# Minibinder design against a rubrerythrin diiron-binding domain

The target was a rubrerythrin diiron-binding domain-containing protein.

Target sequence: MGFDQYHEPPEELSQETRTFARMITSLIEEAEAISWYEQRMSVEKDKSAKAIMANAQKEEFKHFGMNLEFLLRKKTNWRIELQGILFTKGDIVKRGEAAEKKLD

Starting binder sequence: SESLEEQVERILEEYRPRFAPDPAAYARLVRFNRRLLRSALSQGPLSEEERAAILRMVREDSERHARLVARRAQ

Predicted complex (target, then binder):
Amino acid sequence: MGFDQYHEPPEELSQETRTFARMITSLIEEAEAISWYEQRMSVEKDKSAKAIMANAQKEEFKHFGMNLEFLLRKKTNWRIELQGILFTKGDIVKRGEAAEKKLD
Amino acid sequence: SESLEEQVERILEEYRPRFAPDPAAYARLVRFNRRLLRSALSQGPLSEEERAAILRMVREDSERHARLVARRAQ
């Protein structure tokens, strides 16, 4: 573990809060791996090595998506924000501003 | 005989002294290569070619980053 998963004493946290923190930790690790595979593949010349890393990165895409969905089911406002941003068309910044305003 | 996991750990440990100037760089090296190995093993049995490729990738990654650490320490 490259960082402290809990910011508060774990015995003071509910099981639900500990689970939330663990899922956030997973997202962080998945995002880090996605970035490292992208960078490593960009300088790799061996086709077999690139294929192994591409497959590993594809698994990270899947796990990231599953962990994110879990978190969004727990945080309704976060889910609403992302619905206004993800899989939409147009200017990303304008979509973000509109999504934030919808919650206010 | 030595498992792939043990072979990877042996390579990483071989490189640890070269990362003394930057312990955080070593931690990143270890995290990345352990995660790569875990992903590869979860896909099922690895061929000899795949095992060799993984060992080569771990060693090349270790060498590249050790050289960067050494250069930045000068």
């Amino acid at each position: 573990m490259g960082f402290d998963q809990y910011h508060e004493p774990p015995e003071e946290l509910s099981q639900e809060t500990r689970t939330f923190a663990r899922m956030i930790t997973s997202l962080i690790e998945e995002a880090e791996a996605i970035s490292w595979y992208e960078q490593r593949m960009s300088v790799e010349k061996d086709k077999s090595a690139k294929a192994i890393m591409a497959n590993a990165q594809k698994e990270e895409f899947k796990h990231f998506g599953m962990n994110l969905e879990f978190l969004l089911r727990k945080k309704t406002n976060w889910r609403i924000e992302l619905q206004g941003i993800l899989f939409t068309k147009g200017d990303i910044v304008k979509r973000g501003e509109a999504a934030e305003k919808k919650l206010d | 005989s030595e498992s792939l996991e043990e072979q990877v750990e042996r390579i990483l440990e071989e490189y640890r002294p070269r990362f003394a100037p930057d312990p955080a760089a070593y931690a990143r090296l270890v995290r990345f290569n352990r995660r790569l190995l875990r992903s590869a093993l979860s896909q099922g049995p690895l061929s000899e070619e795949e095992r060799a490729a993984i060992l080569r990738m771990v060693r090349e990654d270790s060498e590249r980053h050790a050289r960067l650490v050494a250069r930045r320490a000068q």

All structures and binding outcomes described here were predicted by computer, not measured.

## Candidate 1

The binder replacements were Arg31Asp/Arg56Phe/Glu60Leu/Asp61Glu. Arg31, in helix 2, had paired with target Glu32 and rested on target Trp36. In helix 3, Arg56 had paired with target Asp46, Glu60 lay near the like-charged target Glu44, and Asp61 grazed target Arg40.

Bearing these replacements, the binder was predicted to bind much less strongly, and could not be placed reliably. Removing both arginines from acidic partners was a plausible cause.

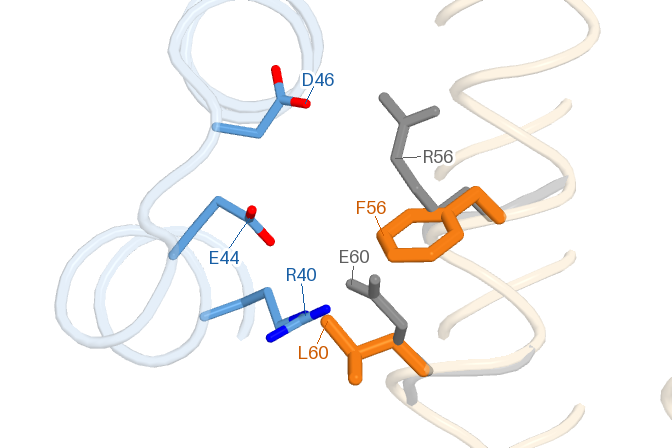
Glu60Leu and Arg56Phe, overlaid on the parent pose near target Arg40, Glu44 and Asp46, with old side chains gray, new ones orange and target residues blue. Each close-up shows one of several predicted models, with close polar atoms joined by dashes; the text counts only contacts that most of the models share.

## Candidate 2

Next came Phe32Leu/Leu36Ala/Glu60Asp/Asp61Pro. Binder Phe32 had lain against target Trp36, Tyr37 and Arg40, while Leu36 touched that tyrosine and hydrogen-bonded to it through the binder backbone. Glu60 and Asp61 faced target Glu44 and Arg40, respectively.

I'd call this set a heavy loser for predicted binding. No dependable pose emerged. Smaller side chains probably left the target's aromatics poorly covered, and proline may have disrupted helix 3.

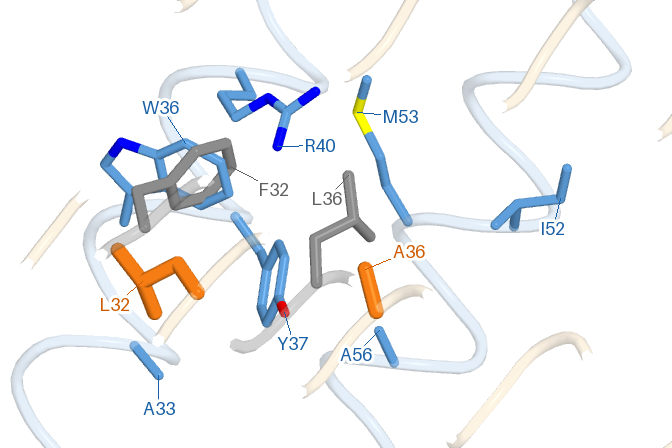
Phe32Leu and Leu36Ala beside target Trp36, Tyr37 and Arg40.

## Candidate 3

Glu49Phe/Ala53Phe put aromatic rings on helix 3, where Glu49 had hydrogen-bonded to target Ser48 and Ala53 had brushed target Ile52.

The sequence containing them bound more loosely in the prediction. Phe53 reached target Ser48, Ala49 and Ile52, but Phe49 found no stable partner. The added packing apparently did not repay the lost hydrogen bond.

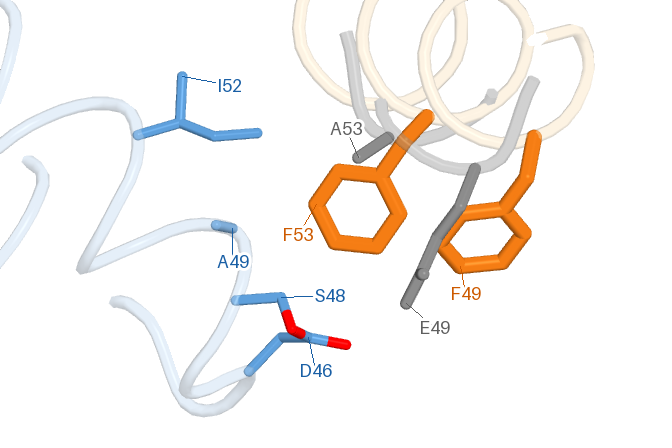
Ala53Phe and Glu49Phe near target Ser48, Ala49 and Ile52.

## Candidate 4

This candidate combined Leu29Phe/Phe32Tyr/Leu36Phe/Pro45Glu. Binder Leu29 and the loop residue Pro45 had no lasting target contacts. Phe32 had met target Trp36, Tyr37 and Arg40, and Leu36 had met target Tyr37.

With these replacements, the binder was predicted to bind more strongly, and it became the parent sequence. Phe36 spanned target Tyr37, Ile52 and Met53, though the backbone hydrogen bond was gone. Tyr32 kept target Trp36 and Tyr37, Phe29 just reached that tryptophan, and Glu45 stayed clear.

Binder Gln43 gained hydrogen bonds to target Asn55 and the Ile52 backbone, while binder Arg28 and Met57 lost contact with target Trp36 and Ile52, respectively. I suspect fuller coverage of the hydrophobic patch helped, but no replacement was tested alone.

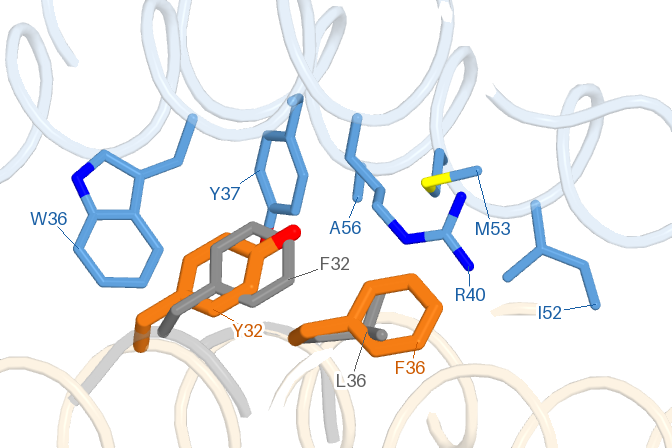
Leu36Phe and Phe32Tyr against target Trp36, Tyr37, Ile52 and Met53.

## Candidate 5

The replacements were Tyr32Phe/Ser39Ala/Met57Tyr/Asp61Glu. Tyr32 had covered target Trp36 and Tyr37, and Ser39 had touched target Ala56 while hydrogen-bonding to target Glu59. Met57 lay on target Ala49 and Met53, and Asp61 formed a salt bridge with target Arg40.

I'd call the combination a large predicted loss, with no trustworthy placement. Alanine could not supply the serine's hydrogen bond, and a rigid tyrosine may have fitted badly where methionine could flex.

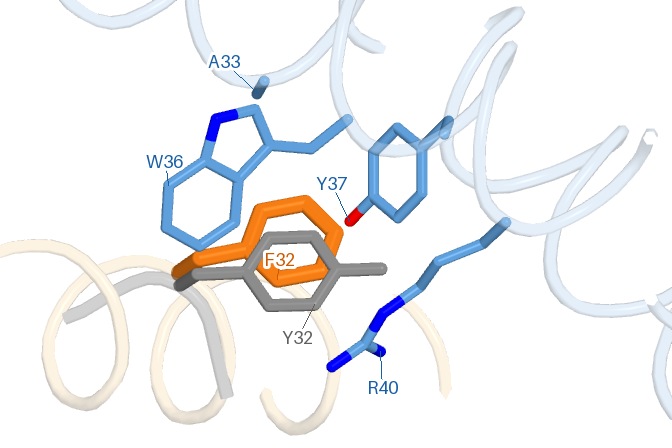
Tyr32Phe beside target Ala33, Trp36, Tyr37 and Arg40.

## Candidate 6

Ser1Gly changed the binder's N-terminal residue, which had no persistent contact with the target.

The sequence containing it was predicted to bind more loosely. Gly1 also stayed clear. Elsewhere, binder Gln43 lost its hydrogen bond to the target Ile52 backbone, and binder Arg56 lost an unfavorable approach to target Arg40. These contacts did not explain how so remote a replacement acted.

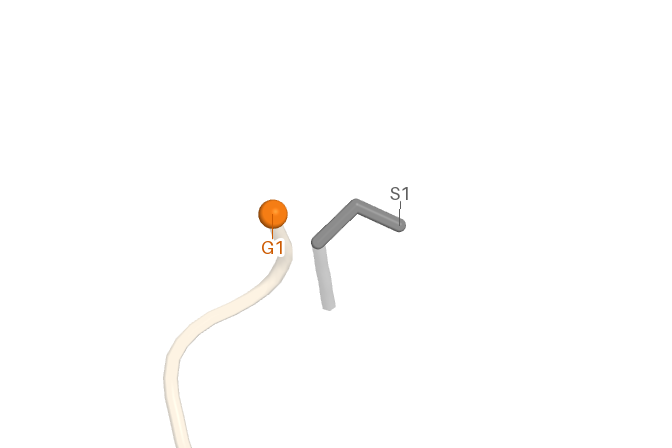
Ser1Gly, with no target residue near enough to draw.

## Candidate 7

In Arg31Leu/Ala40Glu/Arg56Lys/Glu60Gln, Arg31 had paired with target Glu32, and Ala40 had skimmed target Ile52. Arg56 had bridged to target Glu44 and Asp46, and Glu60 to target Arg40, although each also lay near a like charge.

Bearing this set, the binder had far weaker modelled binding and an uncertain pose. Neutral side chains at 31 and 60 could not form salt bridges, and Glu40 may have brought charge too near the hydrophobic patch.

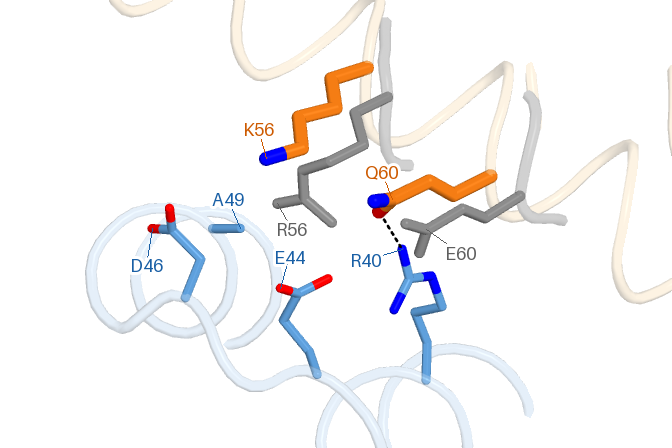
Arg56Lys and Glu60Gln near target Arg40, Glu44 and Asp46.

## Candidate 8

Arg35Asn/Ser39Tyr/Arg64Trp/His65Trp altered both contacting helices. Arg35 had touched target Glu29 and paired with target Glu60, and Ser39 had met target Ala56 and Glu59. Arg64 was close to target Arg40, and His65 rested on target Trp36.

I'd call these a substantial loser for computed binding, and no convincing complex formed. Asparagine lacked arginine's reach and charge, while tyrosine was probably too bulky for the serine's place.

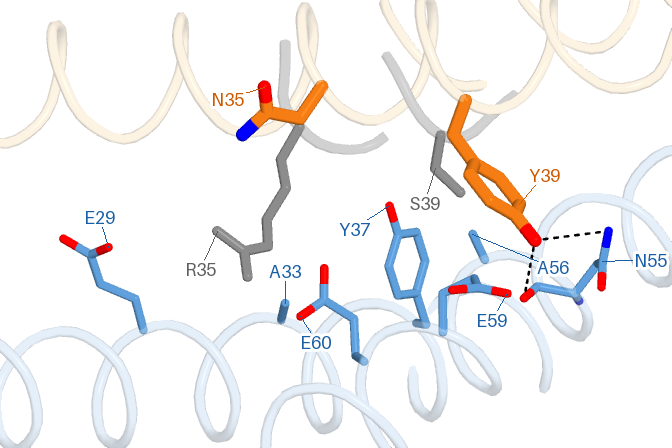
Ser39Tyr and Arg35Asn near target Glu29, Ala56, Glu59 and Glu60.

## Candidate 9

Here the replacements were Phe29Ile/Phe36Val/Glu50Ala/Glu60Leu. Phe29 had grazed target Trp36, and Phe36 had covered target Tyr37, Ile52 and Met53. Glu50 leaned on that isoleucine, and Glu60 paired with target Arg40.

The resulting sequence was predicted to bind much more loosely, without a well-defined pose. Valine probably could not fill the space of Phe36, though the loss of Glu60's charge could also have mattered.

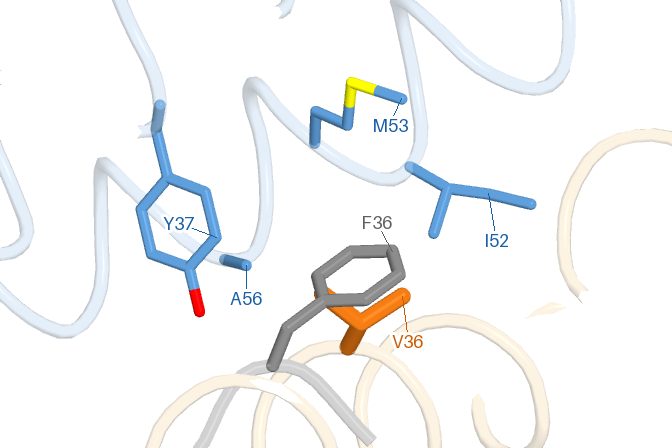
Phe36Val facing target Tyr37, Ile52, Met53 and Ala56.

## Candidate 10

Glu50Leu replaced a helix 3 glutamate that lay against target Ile52.

Bearing this replacement, the binder was expected to bind far less strongly. Leu50 touched target Ser48, Ala49 and Ile52, and binder Arg31 gained a salt bridge to target Glu29. However, binder Gln43 lost its hydrogen bond to the target Ile52 backbone, and binder Arg56 lost target Asp46. Leucine may have shifted the binder, buying packing at the expense of polar contacts.

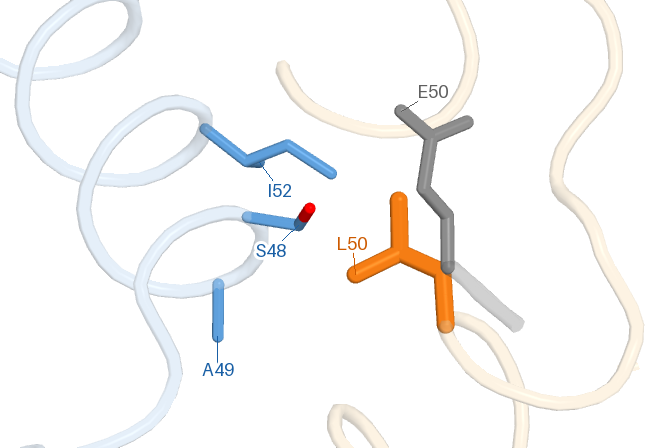
Glu50Leu beside target Ser48, Ala49 and Ile52.

## Candidate 11

Asn33Gly/Arg64Thr changed a helix 2 asparagine with no regular target partner and a helix 3 arginine close to target Arg40.

I'd call the pair a winner for predicted binding, and it was carried into the parent sequence. Neither new residue held a target contact. Relief of repulsion between the arginines was the likeliest explanation, although an effect of Gly33 could not be excluded.

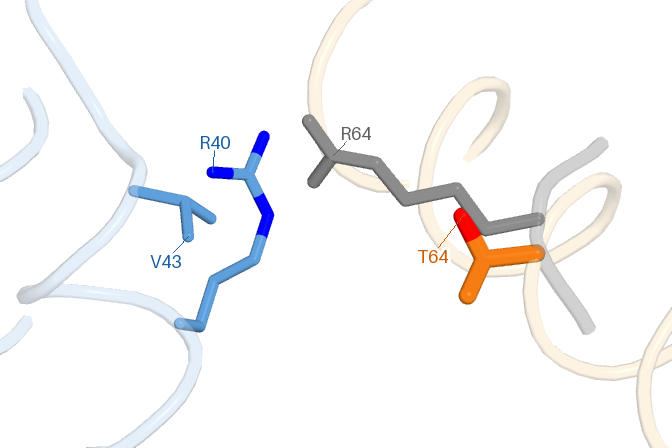
Arg64Thr near target Arg40 and Val43.

## Candidate 12

The next set was Arg31Leu/Tyr32Trp/Arg35Leu/Arg56Gly. Arg31 had formed salt bridges with target Glu29 and Glu32, Arg35 with target Glu29 and Glu60, and Arg56 with target Glu44. Tyr32 lay on target Trp36 and Tyr37.

The sequence containing these bound far more loosely in the model and had no reliable orientation. Stripping positive charge from opposite so many glutamates probably cost a great deal, obscuring whether tryptophan itself fitted.

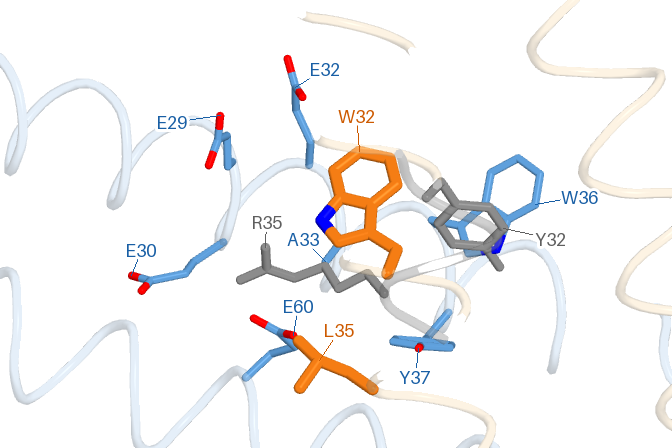
Tyr32Trp and Arg35Leu near target Glu29, Trp36, Tyr37 and Glu60.

## Candidate 13

In Leu37Ala/Gln43Ile/Ile54Ala/Asp61Thr, Leu37 had no steady target partner and Ile54 only brushed target Ile52. Gln43 had hydrogen-bonded to target Asn55 and the Ile52 backbone, and Asp61 had paired with target Arg40.

So altered, the binder was predicted to bind much less strongly. Ile43 kept the packing without the hydrogen bonds, Thr61 merely grazed target Arg40, and the alanines changed little locally. Binder Arg28 took over target Glu32 from Arg31, Met57 reached target Arg40, and Glu50 left target Ile52. Lost polar contacts probably contributed, and the alanines may have loosened the binder's core.

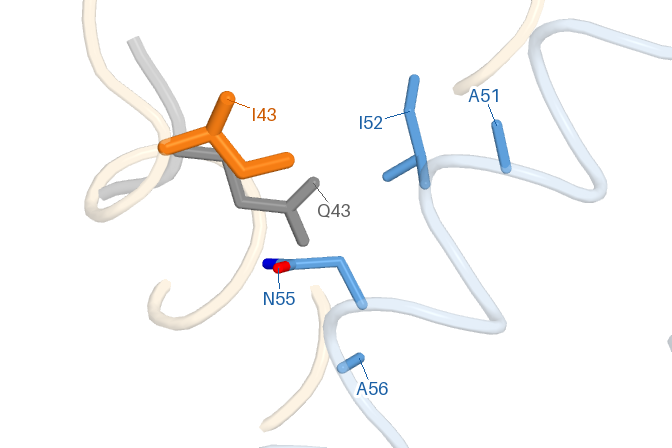
Gln43Ile beside target Ile52, Asn55 and Ala56.

## Candidate 14

Ser1Gly was tried on the updated parent sequence, whose terminal serine still made no lasting target contact.

I'd call it a major loser for predicted binding, and this time the binder could not be positioned with any certainty. No direct contact accounted for this, so it may partly have reflected sensitivity in the prediction.

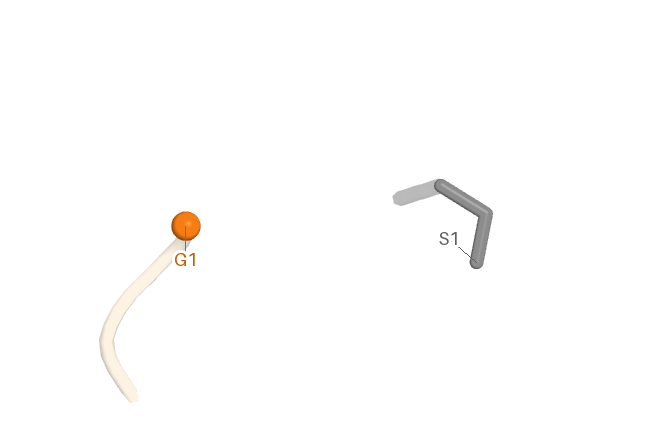
Ser1Gly overlaid on the parent pose, with no target residue within drawing range.

## Candidate 15

This candidate carried Gln43Gly/Met57Tyr/Glu60Arg/Asp61Thr. Gln43 had hydrogen-bonded to target Ile52 and Asn55, and Met57 had rested on target Ala49 and Met53. Both acidic residues had paired with target Arg40.

The sequence was computed to bind much more loosely, with its placement unresolved. Target Arg40 lost its acidic partners and would have faced another arginine, which probably compounded the removal of the glutamine.

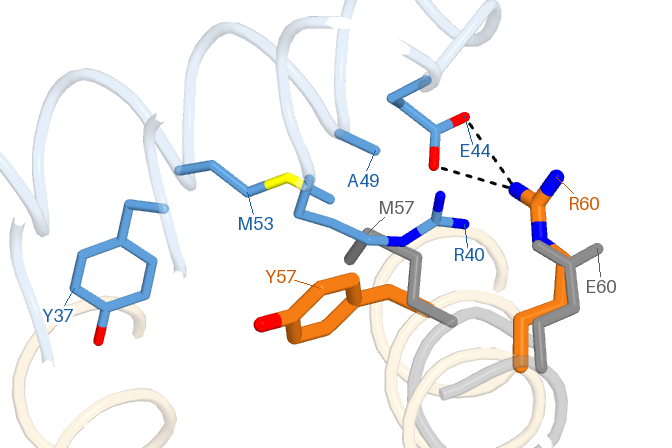
Met57Tyr and Glu60Arg near target Arg40, Glu44, Ala49 and Met53.

## Candidate 16

Asp61Glu lengthened by one methylene a helix 3 side chain that had formed a salt bridge with target Arg40.

Bearing it, the binder was predicted to bind more strongly and became the parent sequence. Glu61 lay against target Arg40 without the salt bridge, while binder Met57 gained contact with that arginine and Phe36 reached target Ala56. The longer side chain perhaps allowed closer seating. Its presence in candidates 1 and 5 suggested that the accompanying replacements, or the different background, had caused those losses.

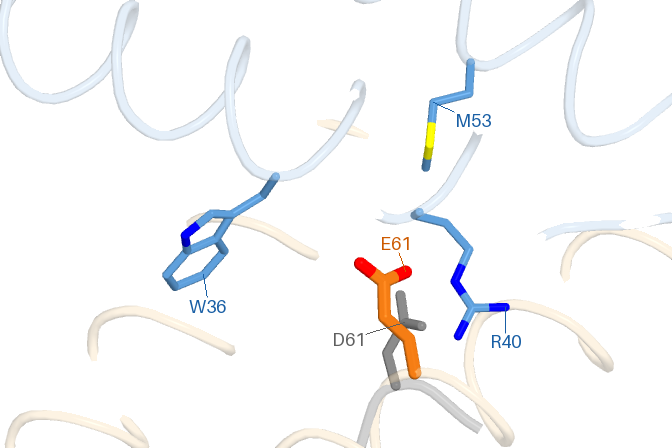
Asp61Glu near target Trp36, Arg40 and Met53.

## Candidate 17

Ala24Met/Ser42Phe enlarged two helix 2 residues. Ala24 had no consistent target contact, and Ser42 lightly touched target Glu59.

I'd call this pair a large loss for predicted binding. Met24 reached target Gly2, while Phe42 found no stable partner. The added bulk offered little, but the contacts did not explain the size of the drop.

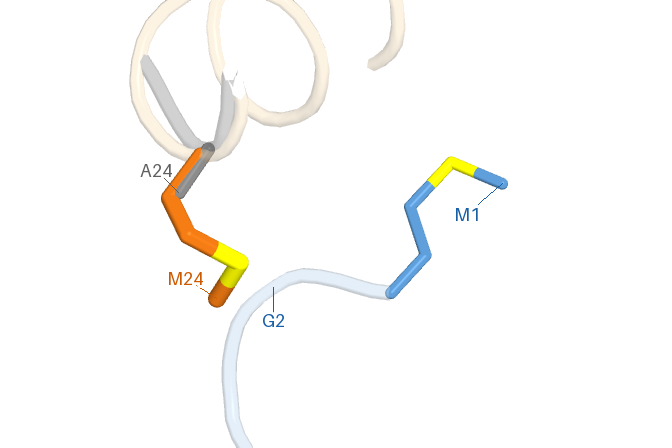
Ala24Met near target Met1 and Gly2.

## The final design and what the target wants

Candidate 16 was the best overall, with a confidently modelled interface and predicted binding far stronger than the start. It carried Leu29Phe/Phe32Tyr/Asn33Gly/Leu36Phe/Pro45Glu/Asp61Glu/Arg64Thr.

Final binder sequence: SESLEEQVERILEEYRPRFAPDPAAYARFVRYGRRFLRSALSQGELSEEERAAILRMVREESETHARLVARRAQ

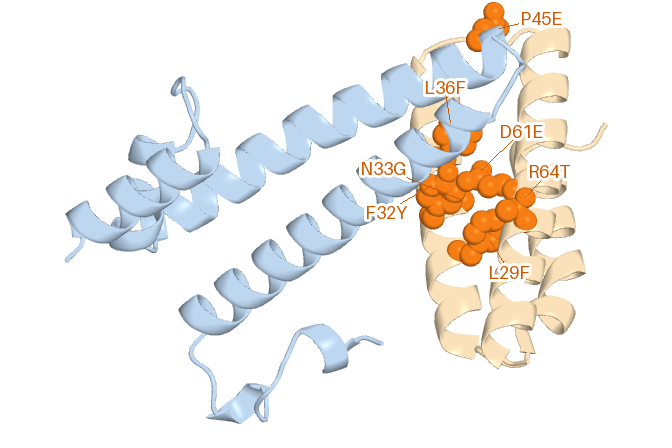
The final complex, with the target pale blue, the binder pale orange and side chains differing from the start as orange spheres.

The predictions favored aromatic residues at binder positions 32 and 36, covering target Trp36, Tyr37, Ile52 and Met53, flanked by flexible Met57 and by His65. Around this center they favored binder Arg31 and Arg35 against target Glu29 and Glu60, binder Arg56 against target Asp46, and glutamates at binder positions 60 and 61 beside target Arg40. Small, polar Ser39 and longer Gln43 supplied hydrogen bonds to target Glu59, Asn55 and the Ile52 backbone.

Most of these preferences were inferred from grouped replacements. Only Glu61 over aspartate, Glu50 over leucine and the unexplained Ser1 over glycine were isolated. On balance, the predictions argued against shrinking the central aromatics, placing positive charge at binder positions 60 or 64 near target Arg40, and trading polar contacts at the rim for hydrophobic bulk.